A binder for this site faces a mixed chemical problem. The surface is mostly loops, where aromatic rings and prolines lie among charged side chains and exposed backbone, so covering a greasy patch can also mean taking water away from a polar group. The target is a TNT domain-containing protein from Burkholderiaceae, possibly just one domain of it, and the binder is a 125-residue nanobody. Every structure and binding outcome here is a computational prediction, with nothing measured.

Target sequence: MAGFGASKTVDVVSEAANSTSTSTAIQTYWPPNSGFFTQPVNQTLEAGTVVSRYGGFYDASGNFVDYGNFVAPADIPYGMRALPPGTDASKPLSVYQVVTPIQNVPTGPASPWFGELGLGTQHQLPLTIQDYLDSGALQLLNRTNPTK

Starting nanobody: QVQLQESGGGLVQPGGSLRLSCAASGFTSSNIVMGWFRQAPGKEREFVAASLESVGRTNYADSVKGRFTISTDNAKNTVYLQMNSLNSGDTAVYYCAAGDGRYGDMDILDDYNYWGQGTQVTVSS

Computed backbone of the complex, before any changes:
């Protein structure tokens, strides 16, 4: 998508640094507003909702672990998630079903970032994926590991 | 400009304690992961502890569980690492790091985009 470019960085004026010389001295690698394009609205993720996420890793014992807390509806195309370059090549894709409703979930479109279109819905879960897997509130449906 | 500055390193006897501090500035996201990593001479940098305050989650390397505690003071934009019951295996340069909880995991070095300069911790009898 040409509108945002692969190398686009958000010009964010540093409160503490070099705003006049390289006004992007507060160029953060990550989008502001936790990646939400607009102010998010809290939603409940109802039982049966299917979400997915690129994230997590395998520990030394071979157990999957994911301490992230952002998911998207499972059908959101990769480019609409606005993830860092190479995420789909380096992170497992896990598809989860909500078993126990998850309350108070900030929800809204992802900001265009990292040269990606964005605008896909993202959910900021109140706890980590691992917490929900441990409690049983999320159930794994499928996991696709990155190829090497 | 995002800046991280560690302090509090030093020489300590086995069984002793130290508290490391990391002053952070320039962040614009509310979903920041703050982590501590360490690197002993001739070894690769390894995960020690991390905190994602937005969800109240902390995680620790197995080698430090029960001995180290990560905490934050949001009013001062400072993250701390309280290190108790230190032993010679804890000797290393300790680095403060920052990542975004949206995009990366707490334990993965390559998911952290900002790093401090490091502070030396030496445990010797």
């Amino acid at each position: 998508m040409a509108g945002f470019g692969a190398s686009k960085t958000v010009d964010v004026v540093s409160e503490a640094a070099n705003s006049t010389s390289t006004s992007t001295a507060i160029q953060t690698y990550w989008p502001p507003n936790s990646g939400f394009f607009t102010q998010p609205v809290n939603q409940t993720l109802e039982a049966g909702t299917v979400v997915s996420r690129y994230g997590g890793f395998y520990d030394a014992s071979g157990n999957f672990v994911d301490y992230g807390n952002f998911v998207a509806p499972a059908d959101i195309p990769y480019g609409m998630r606005a993830l860092p370059p190479g995420t789909d090549a380096s992170k497992p894709l896990s598809v989860y079903q909500v078993v126990t409703p998850i309350q108070n979930v900030p929800t809204g479109p992802a900001s265009p970032w990292f040269g990606e279109l964005g605008l896909g819905t993202q959910h900021q879960l109140p706890l980590t994926i691992q917490d929900y897997l441990d409690s049983g509130a999320l159930q794994l449906l499928n996991r696709t590991n990155p190829t090497k | 400009q995002v800046q991280l500055q560690e302090s509090g390193g030093g020489l300590v006897q086995p069984g002793g304690s130290l508290r490391l501090s990391c002053a952070a500035s320039g962040f614009t996201s509310s979903n920041i992961v703050m982590g501590w990593f360490r690197q002993a001479p001739g070894k690769e940098r390894e995960f020690v502890a991390a905190s994602l305050e937005s969800v109240g989650r902390t995680n620790y390397a197995d080698s430090v569980k029960g001995r180290f505690t990560i905490s934050t003071d949001n009013a001062k934009n400072t993250v701390y690492l309280q290190m108790n019951s230190l032993n010679s295996g804890d000797t290393a340069v300790y680095y403060c790091a920052a990542g975004d909880g949206r995009y990366g995991d707490m334990d993965i070095l390559d998911d952290y985009n900002y790093w401090g300069q490091g502070t030396q911790v030496t445990v010797s009898s």

Residues are numbered sequentially along each chain, without an antibody numbering scheme. Each trial makes a substitution in the binder and compares it with the working design, the best so far, which at first is the starting nanobody.

Problem: R57, in CDR2, lies against target Y67 and T128 and forms a salt bridge with target D131. Is predicted binding enhanced by R57I?

Solution: No, it is greatly diminished. The variant has no reliably modelled pose. Isoleucine is shorter and uncharged, so losing the salt bridge is a likely cause.

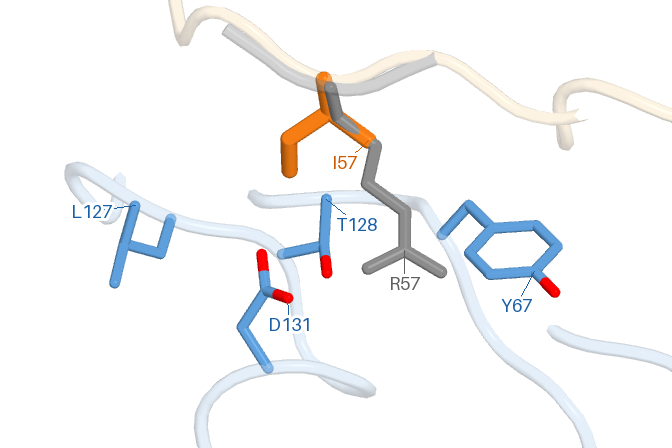
R57I, laid onto the earlier design's pose near target Y67, T128 and D131, with the old side chain gray, the new one orange and target residues blue. Dashes in these pictures mark polar contacts in a single prediction; the discussion ignores those that don't recur across predictions.

Problem: S29, in CDR1, only grazes target P31 and S34. Would swapping the working design for the S29P variant improve predicted binding?

Solution: No, it is a setback. Proline makes no lasting contact, the pose shifts, and binder V55 loses its packing on target P126. Proline's ring may restrict the backbone in a way that this loop accommodates poorly.

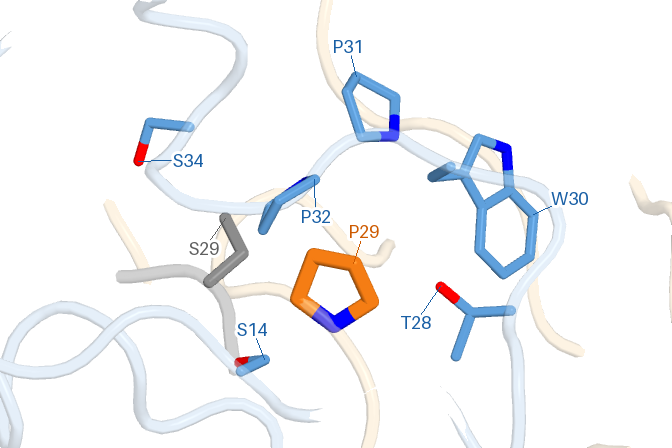
S29P beside target P31, P32 and S34.

Problem: I108, in CDR3, rests on target F57. What happens to predicted affinity when I108T is introduced?

Solution: It falls sharply, and the model cannot place the binder with confidence. Threonine keeps the branched shape but is smaller and carries a hydroxyl, which probably makes it a poor partner for a phenyl ring.

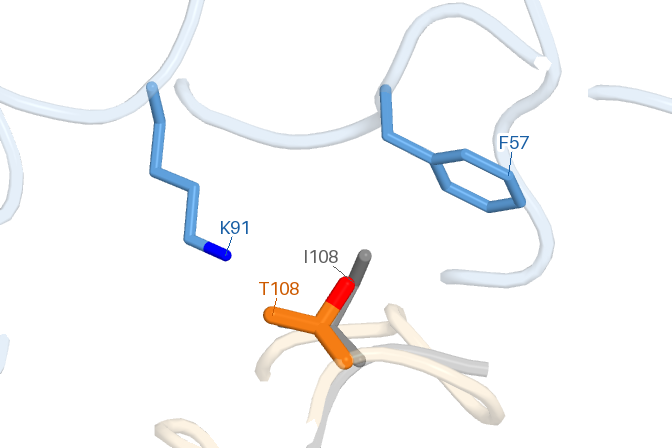
I108T with target F57 and K91.

Problem: Y103, in CDR3, packs against target W30, L83 and P84. Does Y103Q compromise predicted binding?

Solution: Yes, it does. Glutamine keeps the P84 contact and gains a backbone hydrogen bond with target R53, but no longer packs on W30 or L83. Binder S30 also loses its hydrogen bond to target S34, and binder V55 its packing on target P126. A slender polar chain apparently cannot replace a broad ring in this hydrophobic patch.

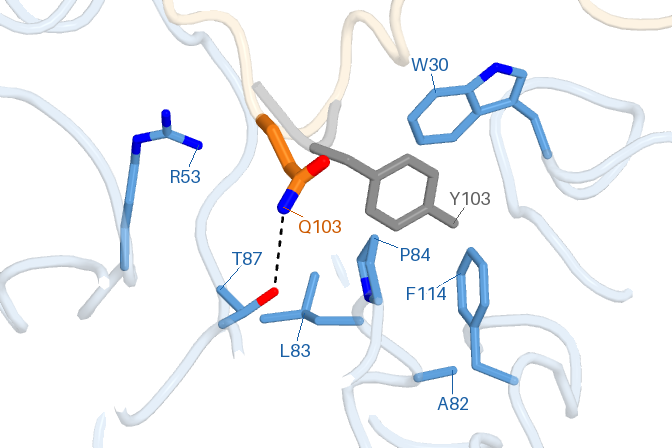
Y103Q among target W30, R53, L83 and P84.

Problem: Return to binder I108 and its contact with target F57. Is predicted binding better after I108V, or not?

Solution: Not better; it is about unchanged, and the working design keeps isoleucine. Valine still packs on F57. Since valine and threonine are nearly the same size, the earlier loss probably comes from polarity.

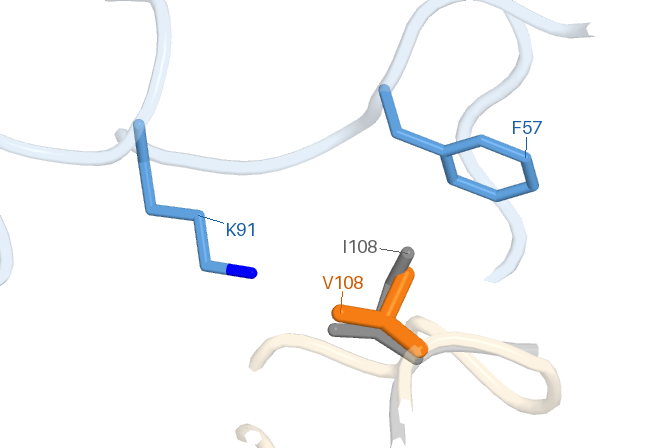
I108V with target F57 and K91.

Problem: G99, in CDR3, makes only glancing contact with target W30. Does G99W leave predicted binding better or worse than in the working design?

Solution: Far worse. No dependable pose emerges. Tryptophan's large, rigid double ring may simply exceed the space available here.

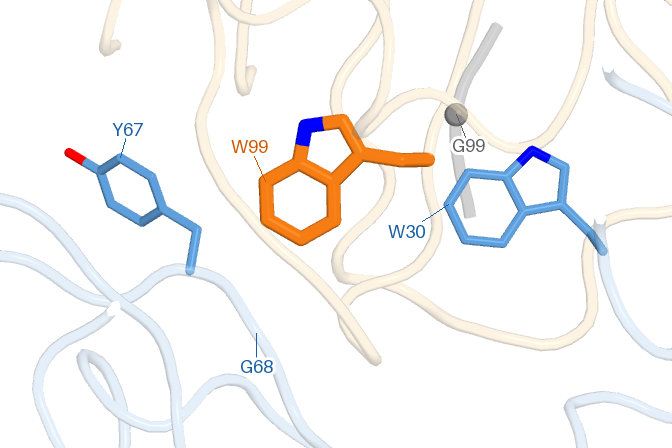
G99W with target W30, Y67 and G68.

Problem: S30, in CDR1, forms a hydrogen bond with target S34. Is predicted binding enhanced by S30I?

Solution: No, it is diminished. Isoleucine only brushes S34, and the pose moves. A hydrocarbon side chain cannot stand in for serine's hydroxyl, which suggests that a small polar residue suits this spot better.

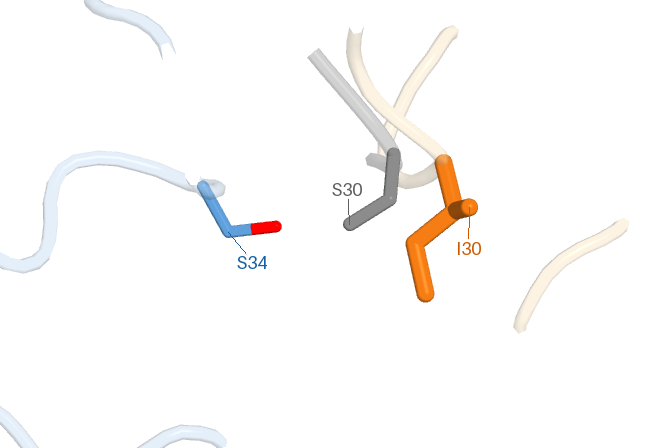
S30I beside target S34.

Problem: D111, in CDR3, forms a salt bridge with target K91. Would adopting the D111T variant improve predicted binding?

Solution: No, it is a step back. The salt bridge disappears, leaving threonine with just a faint contact to target W30. A neutral hydroxyl seems a weak replacement for a carboxylate facing lysine.

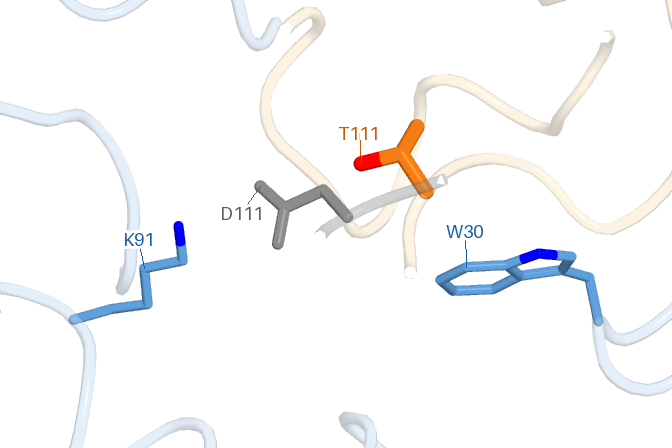
D111T with target W30 and K91.

Problem: Y114, in CDR3, lies against target W30 and hydrogen-bonds to the backbone of target Y29. What happens to predicted affinity with Y114F?

Solution: It holds about steady, so tyrosine stays. The binder's new phenylalanine packs on target K8, Y29 and W30, while the pose shifts and binder V55 comes off target P126. The hydrogen bond appears dispensable when a ring remains, though the new packing may be compensating.

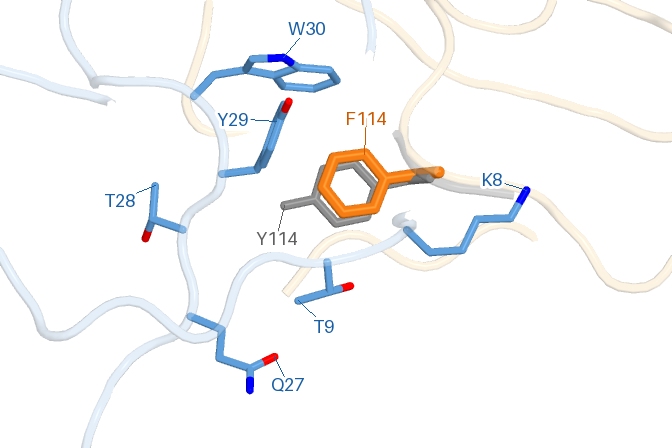
Y114F with target K8, Y29 and W30.

Problem: Consider binder Y103 again, with its ring against target W30, L83 and P84. Does Y103T compromise predicted binding?

Solution: Yes, it is compromised. Threonine merely skims target R53, Y54, G55, P84 and K91, and the pose changes. Binder S30 and N113 lose their hydrogen bonds to target S34 and W30, respectively, and binder V55 loses its packing on target P126. These scattered losses suggest that the tyrosine helps seat the whole nanobody.

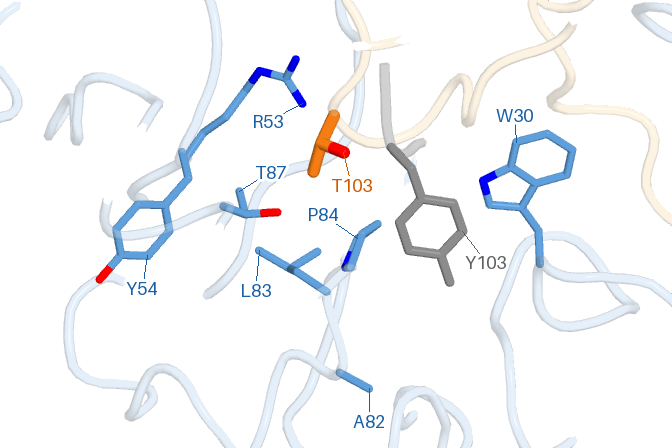
Y103T among target W30, R53, Y54, L83 and P84.

Problem: Binder D111 still pairs with target K91. Is predicted binding better after D111Q, or not?

Solution: Not. It is much worse, with no trustworthy pose. Both neutral replacements do poorly, which points to the negative charge as the useful feature. The contacts do not explain why glutamine fares worse than threonine.

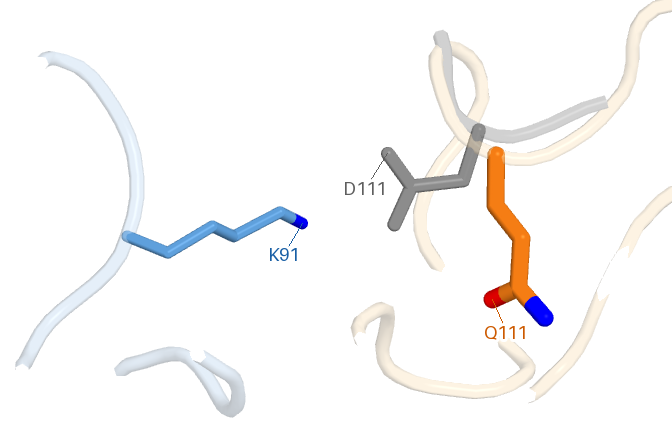
D111Q, laid onto the earlier design's pose, beside target K91.

Problem: N113, in CDR3, packs against target Y29 and W30 and hydrogen-bonds to W30. Does N113H leave predicted binding better or worse than in the working design?

Solution: Better, and N113H is carried into the working design. Histidine packs on both aromatic residues without the hydrogen bond. Its flat ring plausibly offers them a better surface than asparagine's small amide does.

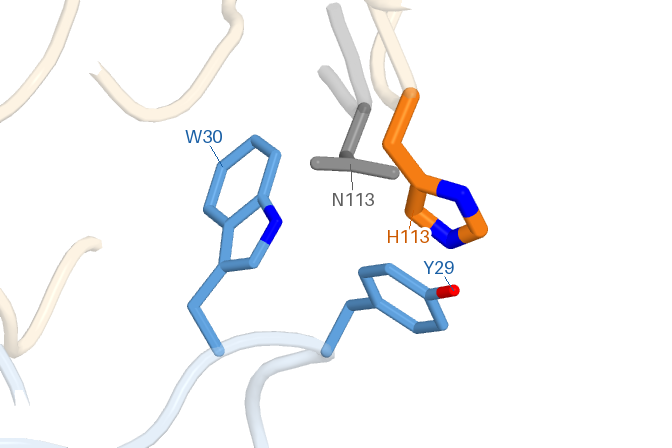
N113H against target Y29 and W30.

Problem: With H113 beside it, binder Y114 packs on target Y29 and W30 and keeps its hydrogen bond to the Y29 backbone. Is predicted binding enhanced by Y114T?

Solution: No, it is diminished. Threonine has no persistent contact with the target, and binder Y103 loses its packing on target P31. Given that phenylalanine was tolerated, the ring's reach and surface probably matter more than a hydroxyl.

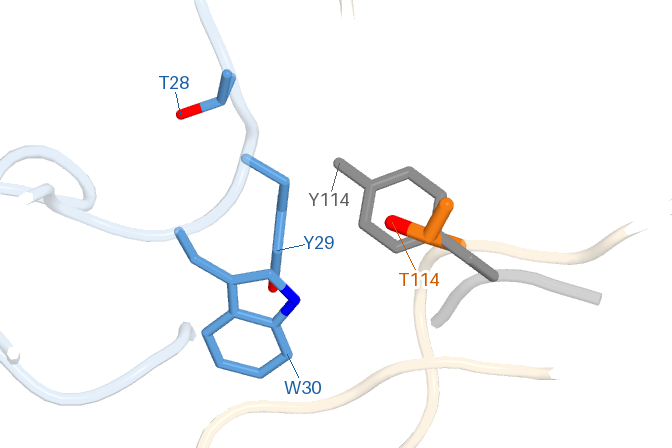
Y114T near target T28, Y29 and W30.

Problem: In the current working design, binder Y103 contacts target W30, P31, L83, P84 and F114. Would switching to the Y103D variant improve predicted binding?

Solution: No, it is a severe setback, and the binder's placement becomes uncertain. Like glutamine and threonine, aspartate gives up the ring. It also brings a charge to a largely nonpolar patch, where shedding water is likely to be costly.

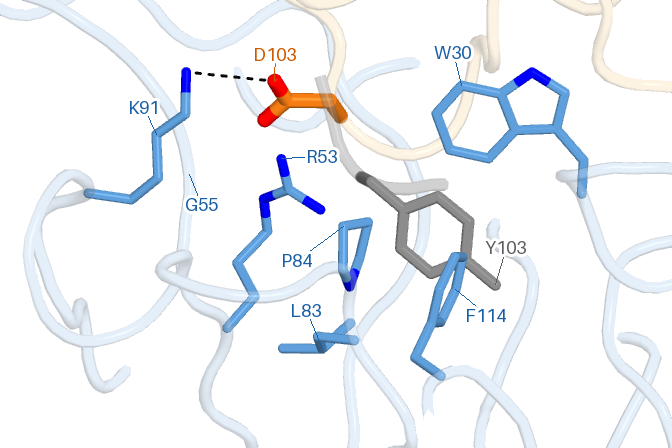
Y103D among target W30, L83, P84 and F114.

Problem: V55, in CDR2, sits against target N69, P126 and L127. What happens to predicted affinity when V55G is introduced?

Solution: It drops steeply, and no convincing pose is found. Glycine removes the side chain that covers the proline and leucine, and it may also loosen CDR2. Either effect could account for the result.

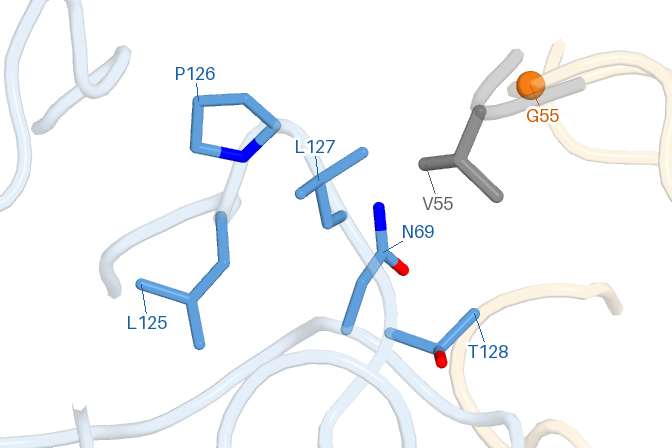
V55G with target N69, P126 and L127.

Problem: N31, in CDR1, hydrogen-bonds to target N69 in the starting model, but now only lightly touches target S34, N69, F70 and Q124. Does N31R compromise predicted binding?

Solution: Yes, badly. The model settles on no reliable arrangement. Arginine is long and charged and may not fit among these neighbours, so light contact need not mean spare room.

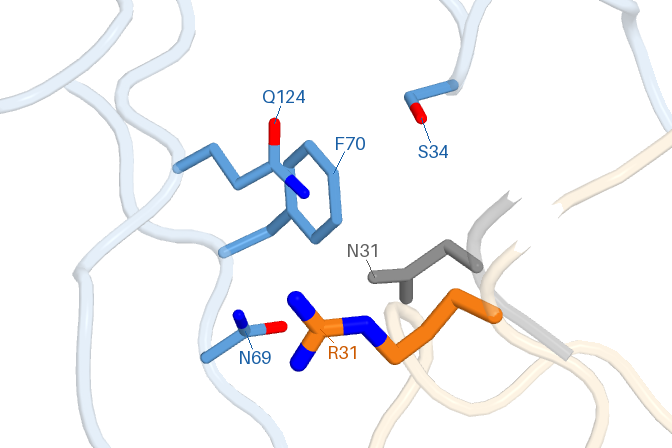
N31R among target S34, N69, F70 and Q124.

Problem: Binder G99 still only grazes target W30. Is predicted binding better after G99I, or not?

Solution: Better, yes, by a wide margin, and G99I joins the working design. Isoleucine packs on W30 and the pose shifts. Binder S29 gains a hydrogen bond to target S34, while binder R102 loses a backbone hydrogen bond with target R53 and binder Y114 its packing on target Y29. Isoleucine probably fills a gap too small for tryptophan, although tryptophan was tried before H113 was present.

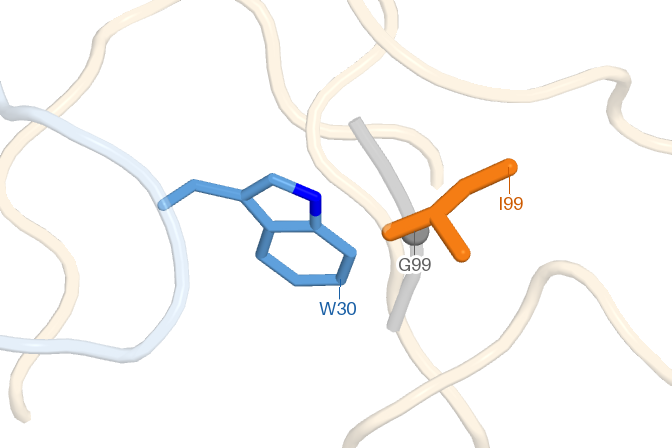
G99I against target W30.

The best design overall is therefore N113H+G99I. It has a confidently modelled interface and is predicted to bind far better than the starting nanobody.

Final sequence: QVQLQESGGGLVQPGGSLRLSCAASGFTSSNIVMGWFRQAPGKEREFVAASLESVGRTNYADSVKGRFTISTDNAKNTVYLQMNSLNSGDTAVYYCAAIDGRYGDMDILDDYHYWGQGTQVTVSS

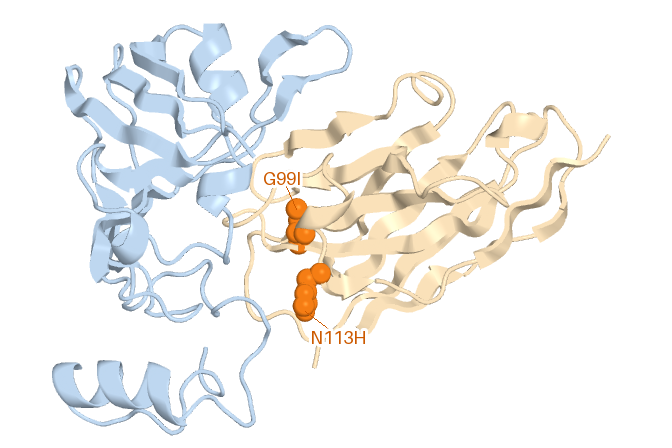
The whole final complex, with the target pale blue, the binder pale orange and the side chains that differ from the start as orange spheres.

The predictions favor, above all, close packing around target W30 and its neighbour Y29. On the binder's CDR3, that means a medium-sized aliphatic side chain such as isoleucine at 99, histidine at 113, and tyrosine or phenylalanine at 114. Tyrosine at 103 extends the cover from target W30 across P31, L83, P84 and F114.

Elsewhere, the models favor isoleucine or valine at binder 108 against target F57, and valine at 55 against target P126 and L127. They also favor keeping the charge pairs of binder R57 with target D131 and binder D111 with target K91. In CDR1, the small polar S29, S30 and N31 are preferred to the replacements tried, near target S34 and N69.

The changes to avoid, by these predictions, are neutralizing either salt bridge, putting the polar replacements tried at 103 or 108, stripping the ring from 114 or the side chain from 55, and placing proline at 29 or isoleucine at 30. Added bulk has to match the space, since tryptophan at 99 and arginine at 31 are both strongly disfavored.